An antibody Fv against an Aquisalinus thioesterase domain-containing protein

The starting design is an antibody Fv that sits on the N-terminal region of a thioesterase domain-containing protein from Aquisalinus. It spans two neighbouring features, a loop running into a helix and a strand running into a loop.

Target: MANSVPDLTPDALERIEKDIAGSGMSRWLNISATAENDGLSYRLGFAEGHIGNPVIRALHGGVISSFLESCARLELIARLSPGVHLRTTSVHTSYFRSSKAQDMLARISLQRVGRRFAFVEATGWQGEEDNVVARSAIGIRVIRSGEE

Starting design: VH: QVQLQQSDAELVKPGASVKISCKASGYTFTSYNMHWAKQKPEQGLEWIGYIKPRTGTTKYNEKFKGKATLTADKSSSTAYMQLNSLTSEDSAVYFCKRPLFPHWGQGTTLTVSS VL: DIQMTQSPASLSVSVGETVTITCRASENIGRKLAWYQQKQGKSPQLLVYAATNLLDGVPSRFSGSGSGTQYSLKINSLQSEDFGSYYCQHSSRDPLTFGGGTRLEIK

Predicted complex (target, then binder):
């Protein structure tokens, strides 16, 4: 089975920015995306409301997991045809170290993109990219345009 | 439409410095890194490095460390490349380039002549 | 550094002929490859991204192919406006090296 991963489209960032603007969660997470030399990176813009553990000032685990899930959805939006609908069916997040009260960055690896289902890995880090804080395995149902 | 407008050609003496500008329009400046490349007639294209306009973070091809300094001004949507201690080997056309789905500036010709 | 070996370095052809330009990468670049056309005195212009995707507005006589380490740009039924230089560039990892270029000239 040769399921190639769809390539980014030339309007990827425009579509991502539009989706963020239409989502209260994405705005609350202060998500932005940047075009890198080999794809996209995503940023969670830190805000005090993101703190889950006030003693050590670590980001809430749910904030991290929501950020990674949002990035997975945005990556698919950047690659799939306009008019598809995405429904998250599973999220499994592994936490490798305590986060800090600062921005988080993420990259997305599309493991499989089928006609009706995508399996996505999201990796979140702070500081250097190999300083991984969390990784999520995310299942997403793809509901295509023309849902006749 | 995406446009990258570079500053005019420069004629300079050896040992001088020059600052080339690249003004971006038609897209969100901070959403894309800005890359720079050098082209000499007989040697093709060389990647110099990039800057992330959102943070000012830079990455350089090792060959250009110390030669080139990249900066960006978010308020004017303009990226800059300063080239120092110029020699005849620096005579070339320099391009700025937005990555991923690249758009190129028109190029800035630098001539270093005594 | 990833080396990009582009061939041929130059080619003299007539309008109407079919041309194939190749780029070989020194390691797998995962289709992270672009093709540019450069007219004399102008900046490079993107033709193909991700090895095979033709940019909107580029004539359908252009096509890109390849995977792994081997990539090609094909121009069917060459037109007078197609003469110029062609470059490949990978975006797999830093430094983002270019192929040496192919100068396409009128016979």
């Amino acid at each position: 089975m040769a399921n190639s991963v769809p390539d980014l489209t030339p309007d990827a960032l425009e579509r991502i920015e539009k989706d963020i603007a239409g989502s209260g969660m994405s705005r609350w997470l202060n998500i932005s995306a940047t075009a890198e030399n080999d794809g996209l990176s995503y940023r969670l813009g830190f805000a005090e409301g993101h703190i889950g553990n006030p003693v050590i000032r670590a980001l809430h685990g749910g904030v991290i997991s929501s950020f990674l899930e949002s990035c997975a959805r945005l990556e698919l939006i950047a690659r799939l045809s306009p008019g598809v609908h995405l429904r998250t069916t599973s999220v499994h997040t592994s936490y490798f170290r305590s986060s800090k009260a600062q921005d988080m960055l993420a990259r997305i690896s599309l493991q499989r993109v089928g006609r009706r289902f995508a399996f996505v890995e999201a990796t979140g880090w702070q500081g250097e990219e190999d300083n991984v804080v969390a990784r999520s395995a995310i299942g997403i149902r793809v509901i295509r345009s023309g849902e006749e | 439409q995406v446009q990258l407008q570079q500053s005019d050609a420069e004629l300079v003496k050896p040992g001088a410095s020059v600052k080339i500008s690249c003004k971006a329009s038609g897209y969100t400046f901070t959403s894309y890194n800005m890359h720079w490349a050098k082209q000499k007639p007989e040697q093709g294209l060389e990647w110099i490095g990039y800057i992330k306009p959102r943070t000012g973070t830079t990455k350089y091809n090792e060959k250009f460390k110390g030669k080139a300094t990249l900066t960006a001004d978010k308020s004017s949507s303009t990226a800059y490349m300063q080239l120092n201690s110029l020699t005849s080997e620096d005579s070339a056309v320099y391009f700025c380039k937005r990555p991923l789905f690249p758009h190129w500036g028109q190029g800035t010709t630098l001539t270093v002549s005594s | 550094d990833i080396q990009m070996t582009q061939s041929p370095a130059s080619l003299s052809v007539s309008v109407g002929e079919t041309v194939t330009i190749t780029c070989r990468a020194s390691e797998n670049i995962g289709r992270k490859l672009a093709w540019y056309q450069q007219k004399q005195g102008k900046s490079p212009q993107l033709l193909v991204y991700a090895a095979t995707n033709l940019l909107d507005g580029v004539p359908s006589r252009f096509s890109g192919s390849g995977s792994g380490t081997q990539y090609s740009l094909k121009i069917n039924s060459l037109q007078s406006e197609d003469f110029g230089s062609y470059y490949c560039q990978h975006s797999s990892r830093d430094p983002l090296t270019f192929g040496g270029g192919t100068r396409l000239e009128i016979k």

Numbering is sequential along each chain. Heavy Ser31 and Asn33 form backbone hydrogen bonds with target Ala35 in the strand, while heavy Tyr32, Leu100 and Phe101 cover a largely nonpolar patch around target Leu8, Pro10, Leu13 and Ala35. Salt bridges join heavy Lys52 to target Glu36, light Arg31 to target Asp7, and light Lys32 to target Asp38. All structures and outcomes here come from computation, not from experiment.

1. The variant combines heavy R54Y with light K32N. Heavy Arg54 hydrogen-bonds to target Thr34, and light Lys32 pairs with target Asp38. By the score it is level with the start, which remains the working design. Heavy Tyr54 lies against target Arg43, light Asn32 finds no lasting partner, and light Ser91 loses its bond to the backbone of target Asn37. The new packing may offset the losses, or neither change may matter much.

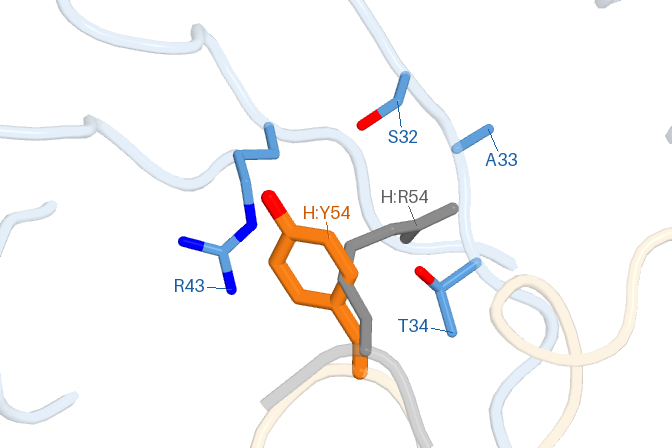
Heavy R54Y near target Thr34 and Arg43, with the old side chain gray, the new one orange and target residues blue. In every panel, a dashed line is a polar contact in that particular model; the text follows the consensus of the predictions, so the two can differ.

2. Heavy S31F, heavy R54K and light S91E replace residues that hydrogen-bond to target Glu17, Thr34 and the Asn37 backbone, respectively. The result is far inferior by the score. Heavy Phe31 keeps its backbone bond and rests on target Leu13 and Glu17, but heavy Lys54 sits near target Arg43, light Glu91 only grazes target Asn37 and Asp38, and light Arg31 loses its salt bridge. Trading hydrogen bonds for like-charge neighbours is a plausible cause.

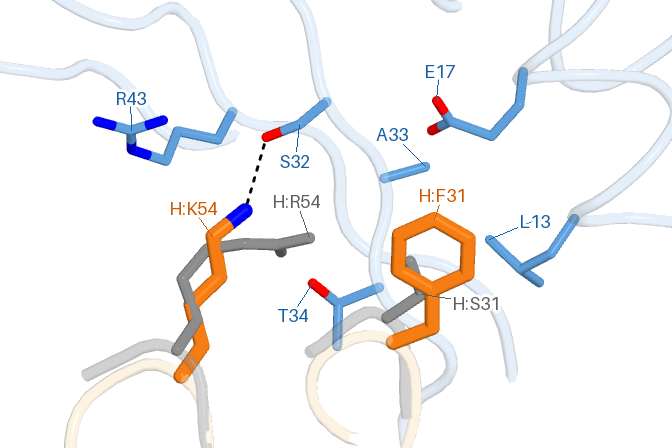
Heavy S31F and R54K with target Leu13, Glu17, Thr34 and Arg43.

3. Next come heavy P99F, heavy F101L and light R31G. Heavy Pro99 brushes target Ala35 and Glu36, heavy Phe101 lies along target Leu8 to Pro10, and light Arg31 pairs with target Asp7. This variant scores as greatly inferior. It cannot be placed reliably on the target, so crowding at heavy 99, reduced packing and the missing salt bridge are only possible explanations.

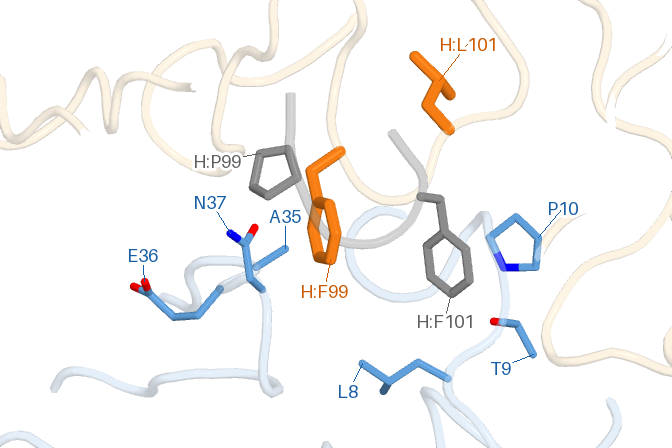
Heavy P99F and F101L with target Leu8 to Pro10 and Ala35 to Asn37.

4. Heavy Y32L, heavy R54S and light K32D alter the ring covering target Leu13 and Ala35, the hydrogen-bond partner of target Thr34, and the salt-bridge partner of target Asp38. The score puts the combination far below the working design. No dependable arrangement emerges, although an aspartate facing target Asp38 would be expected to repel it, and leucine may fill the tyrosine's place poorly.

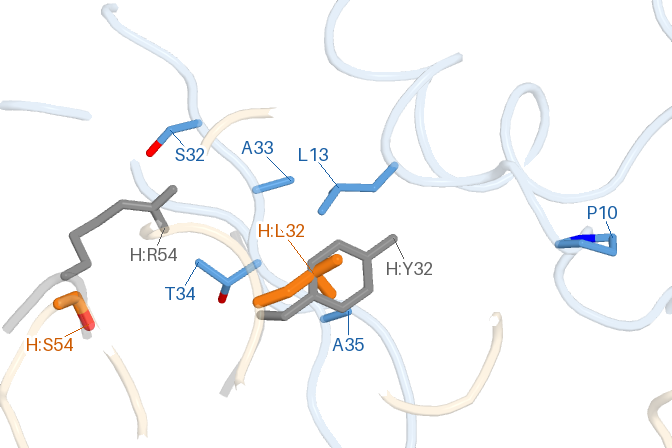
Heavy Y32L and R54S with target Pro10, Leu13, Thr34 and Ala35.

5. Heavy P99A is a single replacement in CDR-H3, where the proline makes only glancing contact with target Ala35 and Glu36. It is superior by the score and becomes the working design. Alanine touches the same residues just as lightly, so the contacts do not explain the gain. Removing the proline ring may let the loop settle more comfortably.

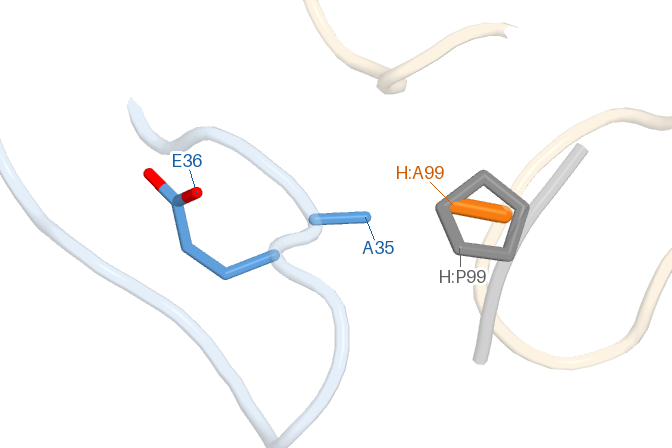
Heavy P99A beside target Ala35 and Glu36.

6. On that background, heavy N33D is paired with heavy T55E. Heavy Asn33 hydrogen-bonds to target Glu36 as well as the Ala35 backbone, whereas heavy Thr55 has no consistent contact. The pair proves superior, and both are carried forward. Heavy Glu55 reaches target Arg43 to form a salt bridge, and heavy Ala99 now rests on target Glu36. Heavy Asp33 keeps the backbone bond but brings its negative charge against that same glutamate. The new salt bridge looks the likelier benefit, though this variant cannot separate the two replacements.

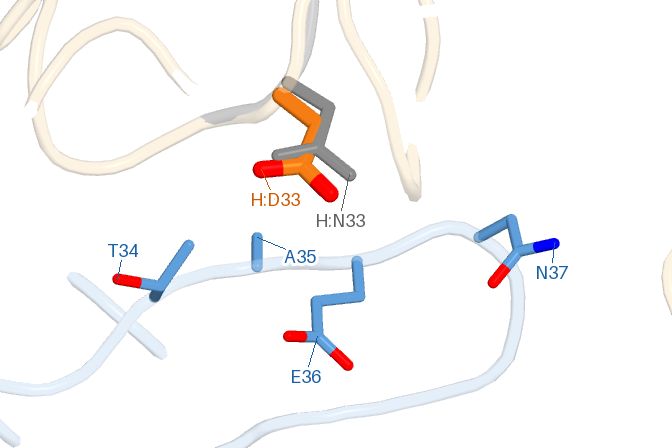
Heavy N33D alongside target Thr34 to Asn37.

7. Heavy E55Q swaps the glutamate paired with target Arg43 for a neutral amide of similar size. By the score this is inferior, so the glutamate stays. Heavy Gln55 has no persistent contact with the target. Since the shape hardly changes, it is probably the charge that holds this side chain against the arginine.

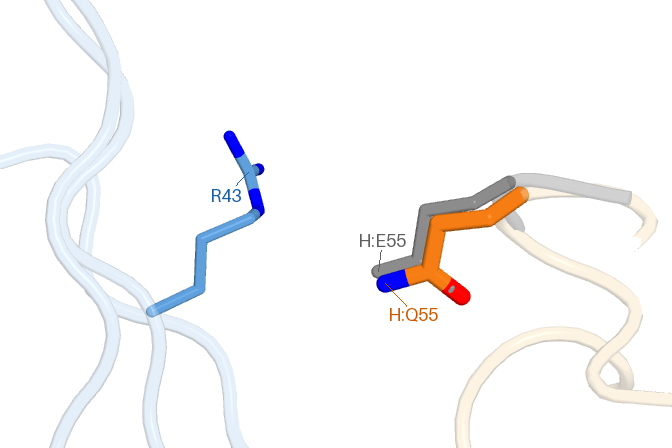
Heavy E55Q with target Arg43.

8. Heavy A99I, light K32R and light L96V change residues lying against target Glu36, Asp38 and Asn37, respectively. The variant is far inferior. The Fv shifts on the target: heavy Ile99 contacts target Ala35 to Asn37, heavy Asp33 loses its backbone bond, and light Val96 disengages. Light Arg32 ends up paired with target Glu129, near the like charge of target Arg107, while heavy Tyr32 and Arg98 find new hydrogen bonds around the target helix. The branched isoleucine may push the strand away, but the light replacements could also contribute.

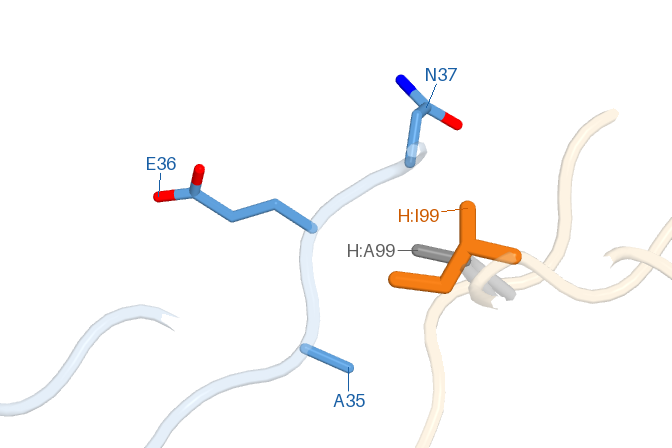
Heavy A99I with target Ala35, Glu36 and Asn37.

9. Heavy Y32D and light N53K put charges where the tyrosine covers target Leu13 and Ala35 and the asparagine hydrogen-bonds to target Asp7. This is inferior by a wide margin, with no trustworthy placement of the Fv. Burying a carboxylate on a nonpolar patch is probably costly, though the lysine's share is unknown.

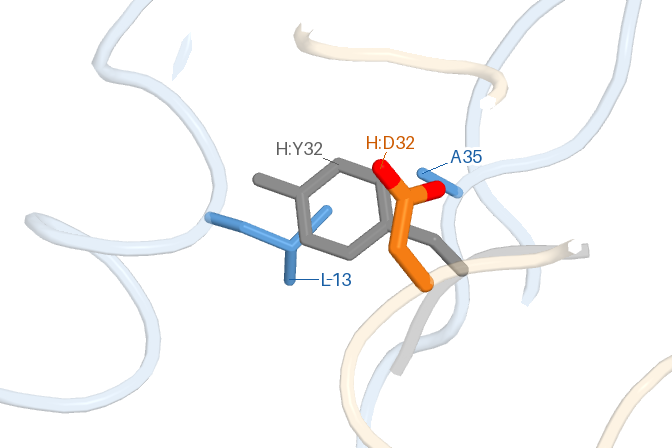
Heavy Y32D, laid onto the working design's pose, with target Leu13 and Ala35.

10. Heavy Y32G and L100G remove side chains that both touch target Ala35, the tyrosine also reaching target Leu13 and the leucine target Leu8. The score marks the variant as far inferior. Its position on the target is uncertain. Two glycines would presumably leave the nonpolar patch uncovered and make both loops more flexible.

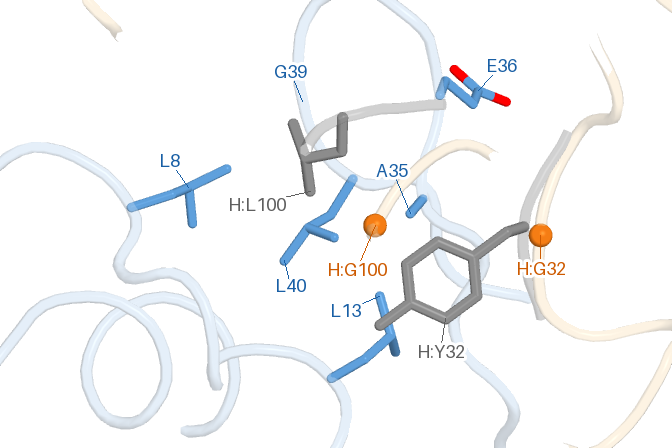
Heavy Y32G and L100G, laid onto the working design's pose, with target Leu8, Leu13, Ala35 and Leu40.

11. Heavy R54E reverses the charge of the residue bonded to target Thr34, and heavy F101Y adds a hydroxyl to the ring on target Leu8 to Pro10. Together they are inferior to the working design. Heavy Tyr101 retains that packing and hydrogen-bonds to the backbone of target Leu8, but heavy Glu54 has no stable partner, and heavy Ser31 loses its bond to target Glu17. The losses seem to outweigh the added bond.

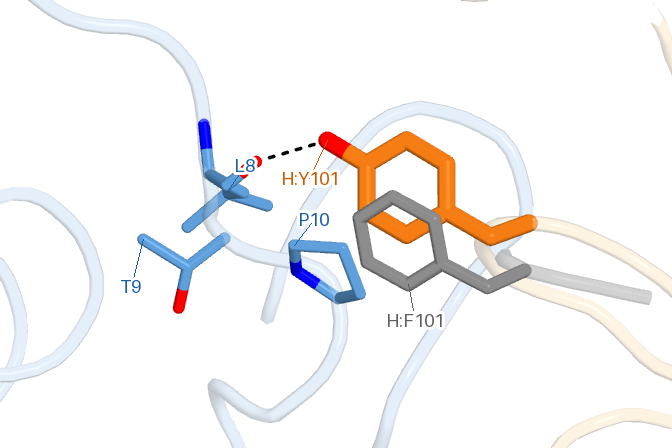
Heavy F101Y with target Leu8, Thr9 and Pro10.

12. Heavy F101Y appears again, now with heavy R54L and P102E. As before, the phenylalanine lies on target Leu8 to Pro10 and the arginine bonds to target Thr34, while the proline has no regular contact. This variant is superior by the score, and all three replacements enter the working design. Heavy Tyr101 now lies against target Pro10 and Asp38, whereas heavy Leu54 and Glu102 merely skim target Arg43 and Pro10, respectively. Heavy Ala99 gains contact with target Ala35, and heavy Leu100 trades target Leu8 for Pro10 and forms a backbone hydrogen bond with target Asn37. The heavy Ser31 bond to target Glu17 is lost, as is the packing of light Lys32 on target Asp38. A better-seated CDR-H3 is the likely gain, but no single replacement can be credited.

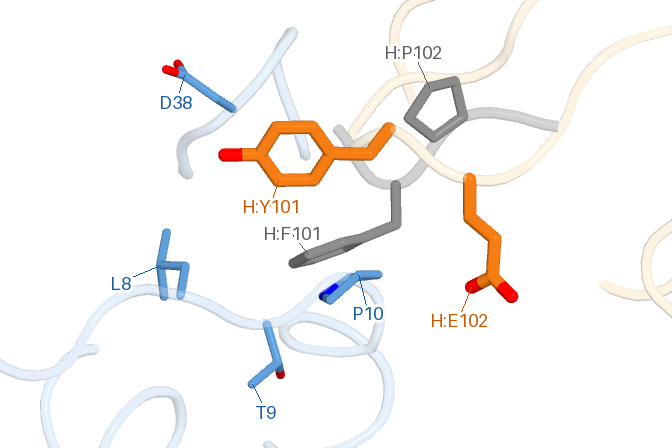
Heavy F101Y and P102E with target Leu8 to Pro10 and Asp38.

13. Heavy A99M comes with light N53K and L55P. The alanine nestles against target Ala35 to Asn37, the asparagine bonds to target Asp7, and the leucine just reaches target Pro10. By the score the result is greatly inferior. Heavy Met99 keeps the same neighbours, but both light positions lose contact. Heavy Asp33, Tyr50 and Lys52 gain contacts around target Glu36 and Asn37, while the heavy Glu55 salt bridge and the heavy Leu100 backbone bond disappear. Methionine's bulk may unseat CDR-H3, and the proline may distort CDR-L2.

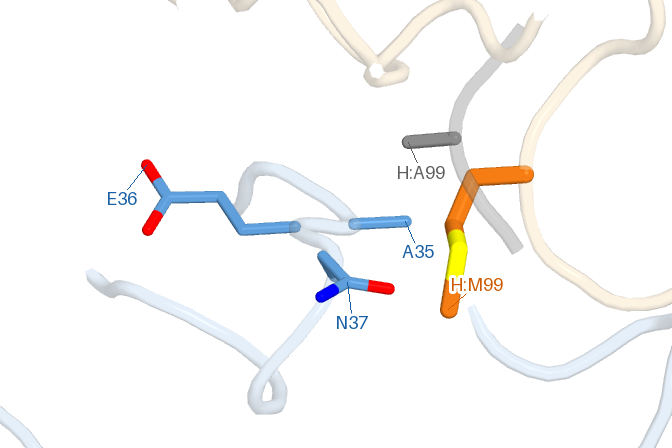
Heavy A99M with target Ala35, Glu36 and Asn37.

14. Heavy L100N and light Y49T replace a leucine touching target Pro10, Ala35 and Asp38, and a framework tyrosine lying on target Thr9 and Pro10. The variant is far inferior, leaving the working design unchanged. There is no reliable complex to inspect, but both replacements would be expected to strip nonpolar cover from target Pro10.

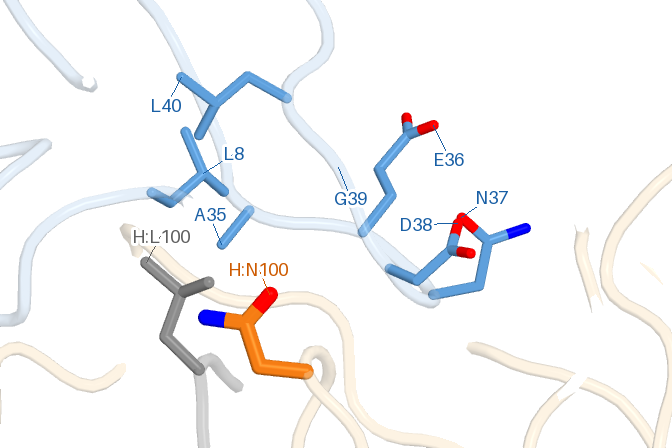
Heavy L100N with target Leu8 and Ala35 to Leu40.

The best design is variant 12, which is far superior to the start by the score and has a confidently predicted interface. It carries heavy N33D, R54L, T55E, P99A, F101Y and P102E, with the light chain unchanged.

Final design: VH: QVQLQQSDAELVKPGASVKISCKASGYTFTSYDMHWAKQKPEQGLEWIGYIKPLEGTTKYNEKFKGKATLTADKSSSTAYMQLNSLTSEDSAVYFCKRALYEHWGQGTTLTVSS VL: DIQMTQSPASLSVSVGETVTITCRASENIGRKLAWYQQKQGKSPQLLVYAATNLLDGVPSRFSGSGSGTQYSLKINSLQSEDFGSYYCQHSSRDPLTFGGGTRLEIK

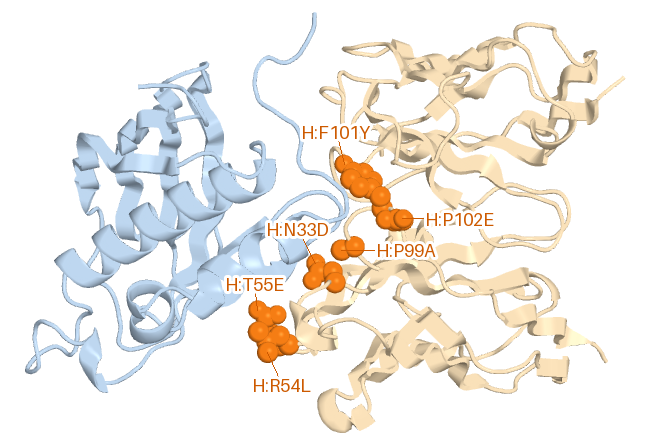
The final complex, with the target pale blue, the binder pale orange and side chains that differ from the start as orange spheres.

The predictions favor a binder that meets the target's Ala35 to Asn37 segment backbone to backbone, through heavy 31, 33 and 100. Heavy 99 appears to need a small residue: alanine is superior to proline, and phenylalanine, isoleucine and methionine occur only in far inferior variants, albeit with other replacements. The patch around target Pro10, Leu13 and Ala35 seems best covered by aromatic or nonpolar side chains at heavy 32, 100 and 101 and light 49.

Around this core, the clearest preference is for glutamate at heavy 55, opposite target Arg43. The favored design also keeps heavy Lys52, light Arg31 and light Lys32 facing target Glu36, Asp7 and Asp38, and light Asn53 bonded to target Asp7. Heavy 54 can do without arginine, and heavy Asp33 is tolerated despite its acidic neighbour. The predictions argue against bulk at heavy 99, neutralising heavy 55, and small polar residues or glycine over the nonpolar patch.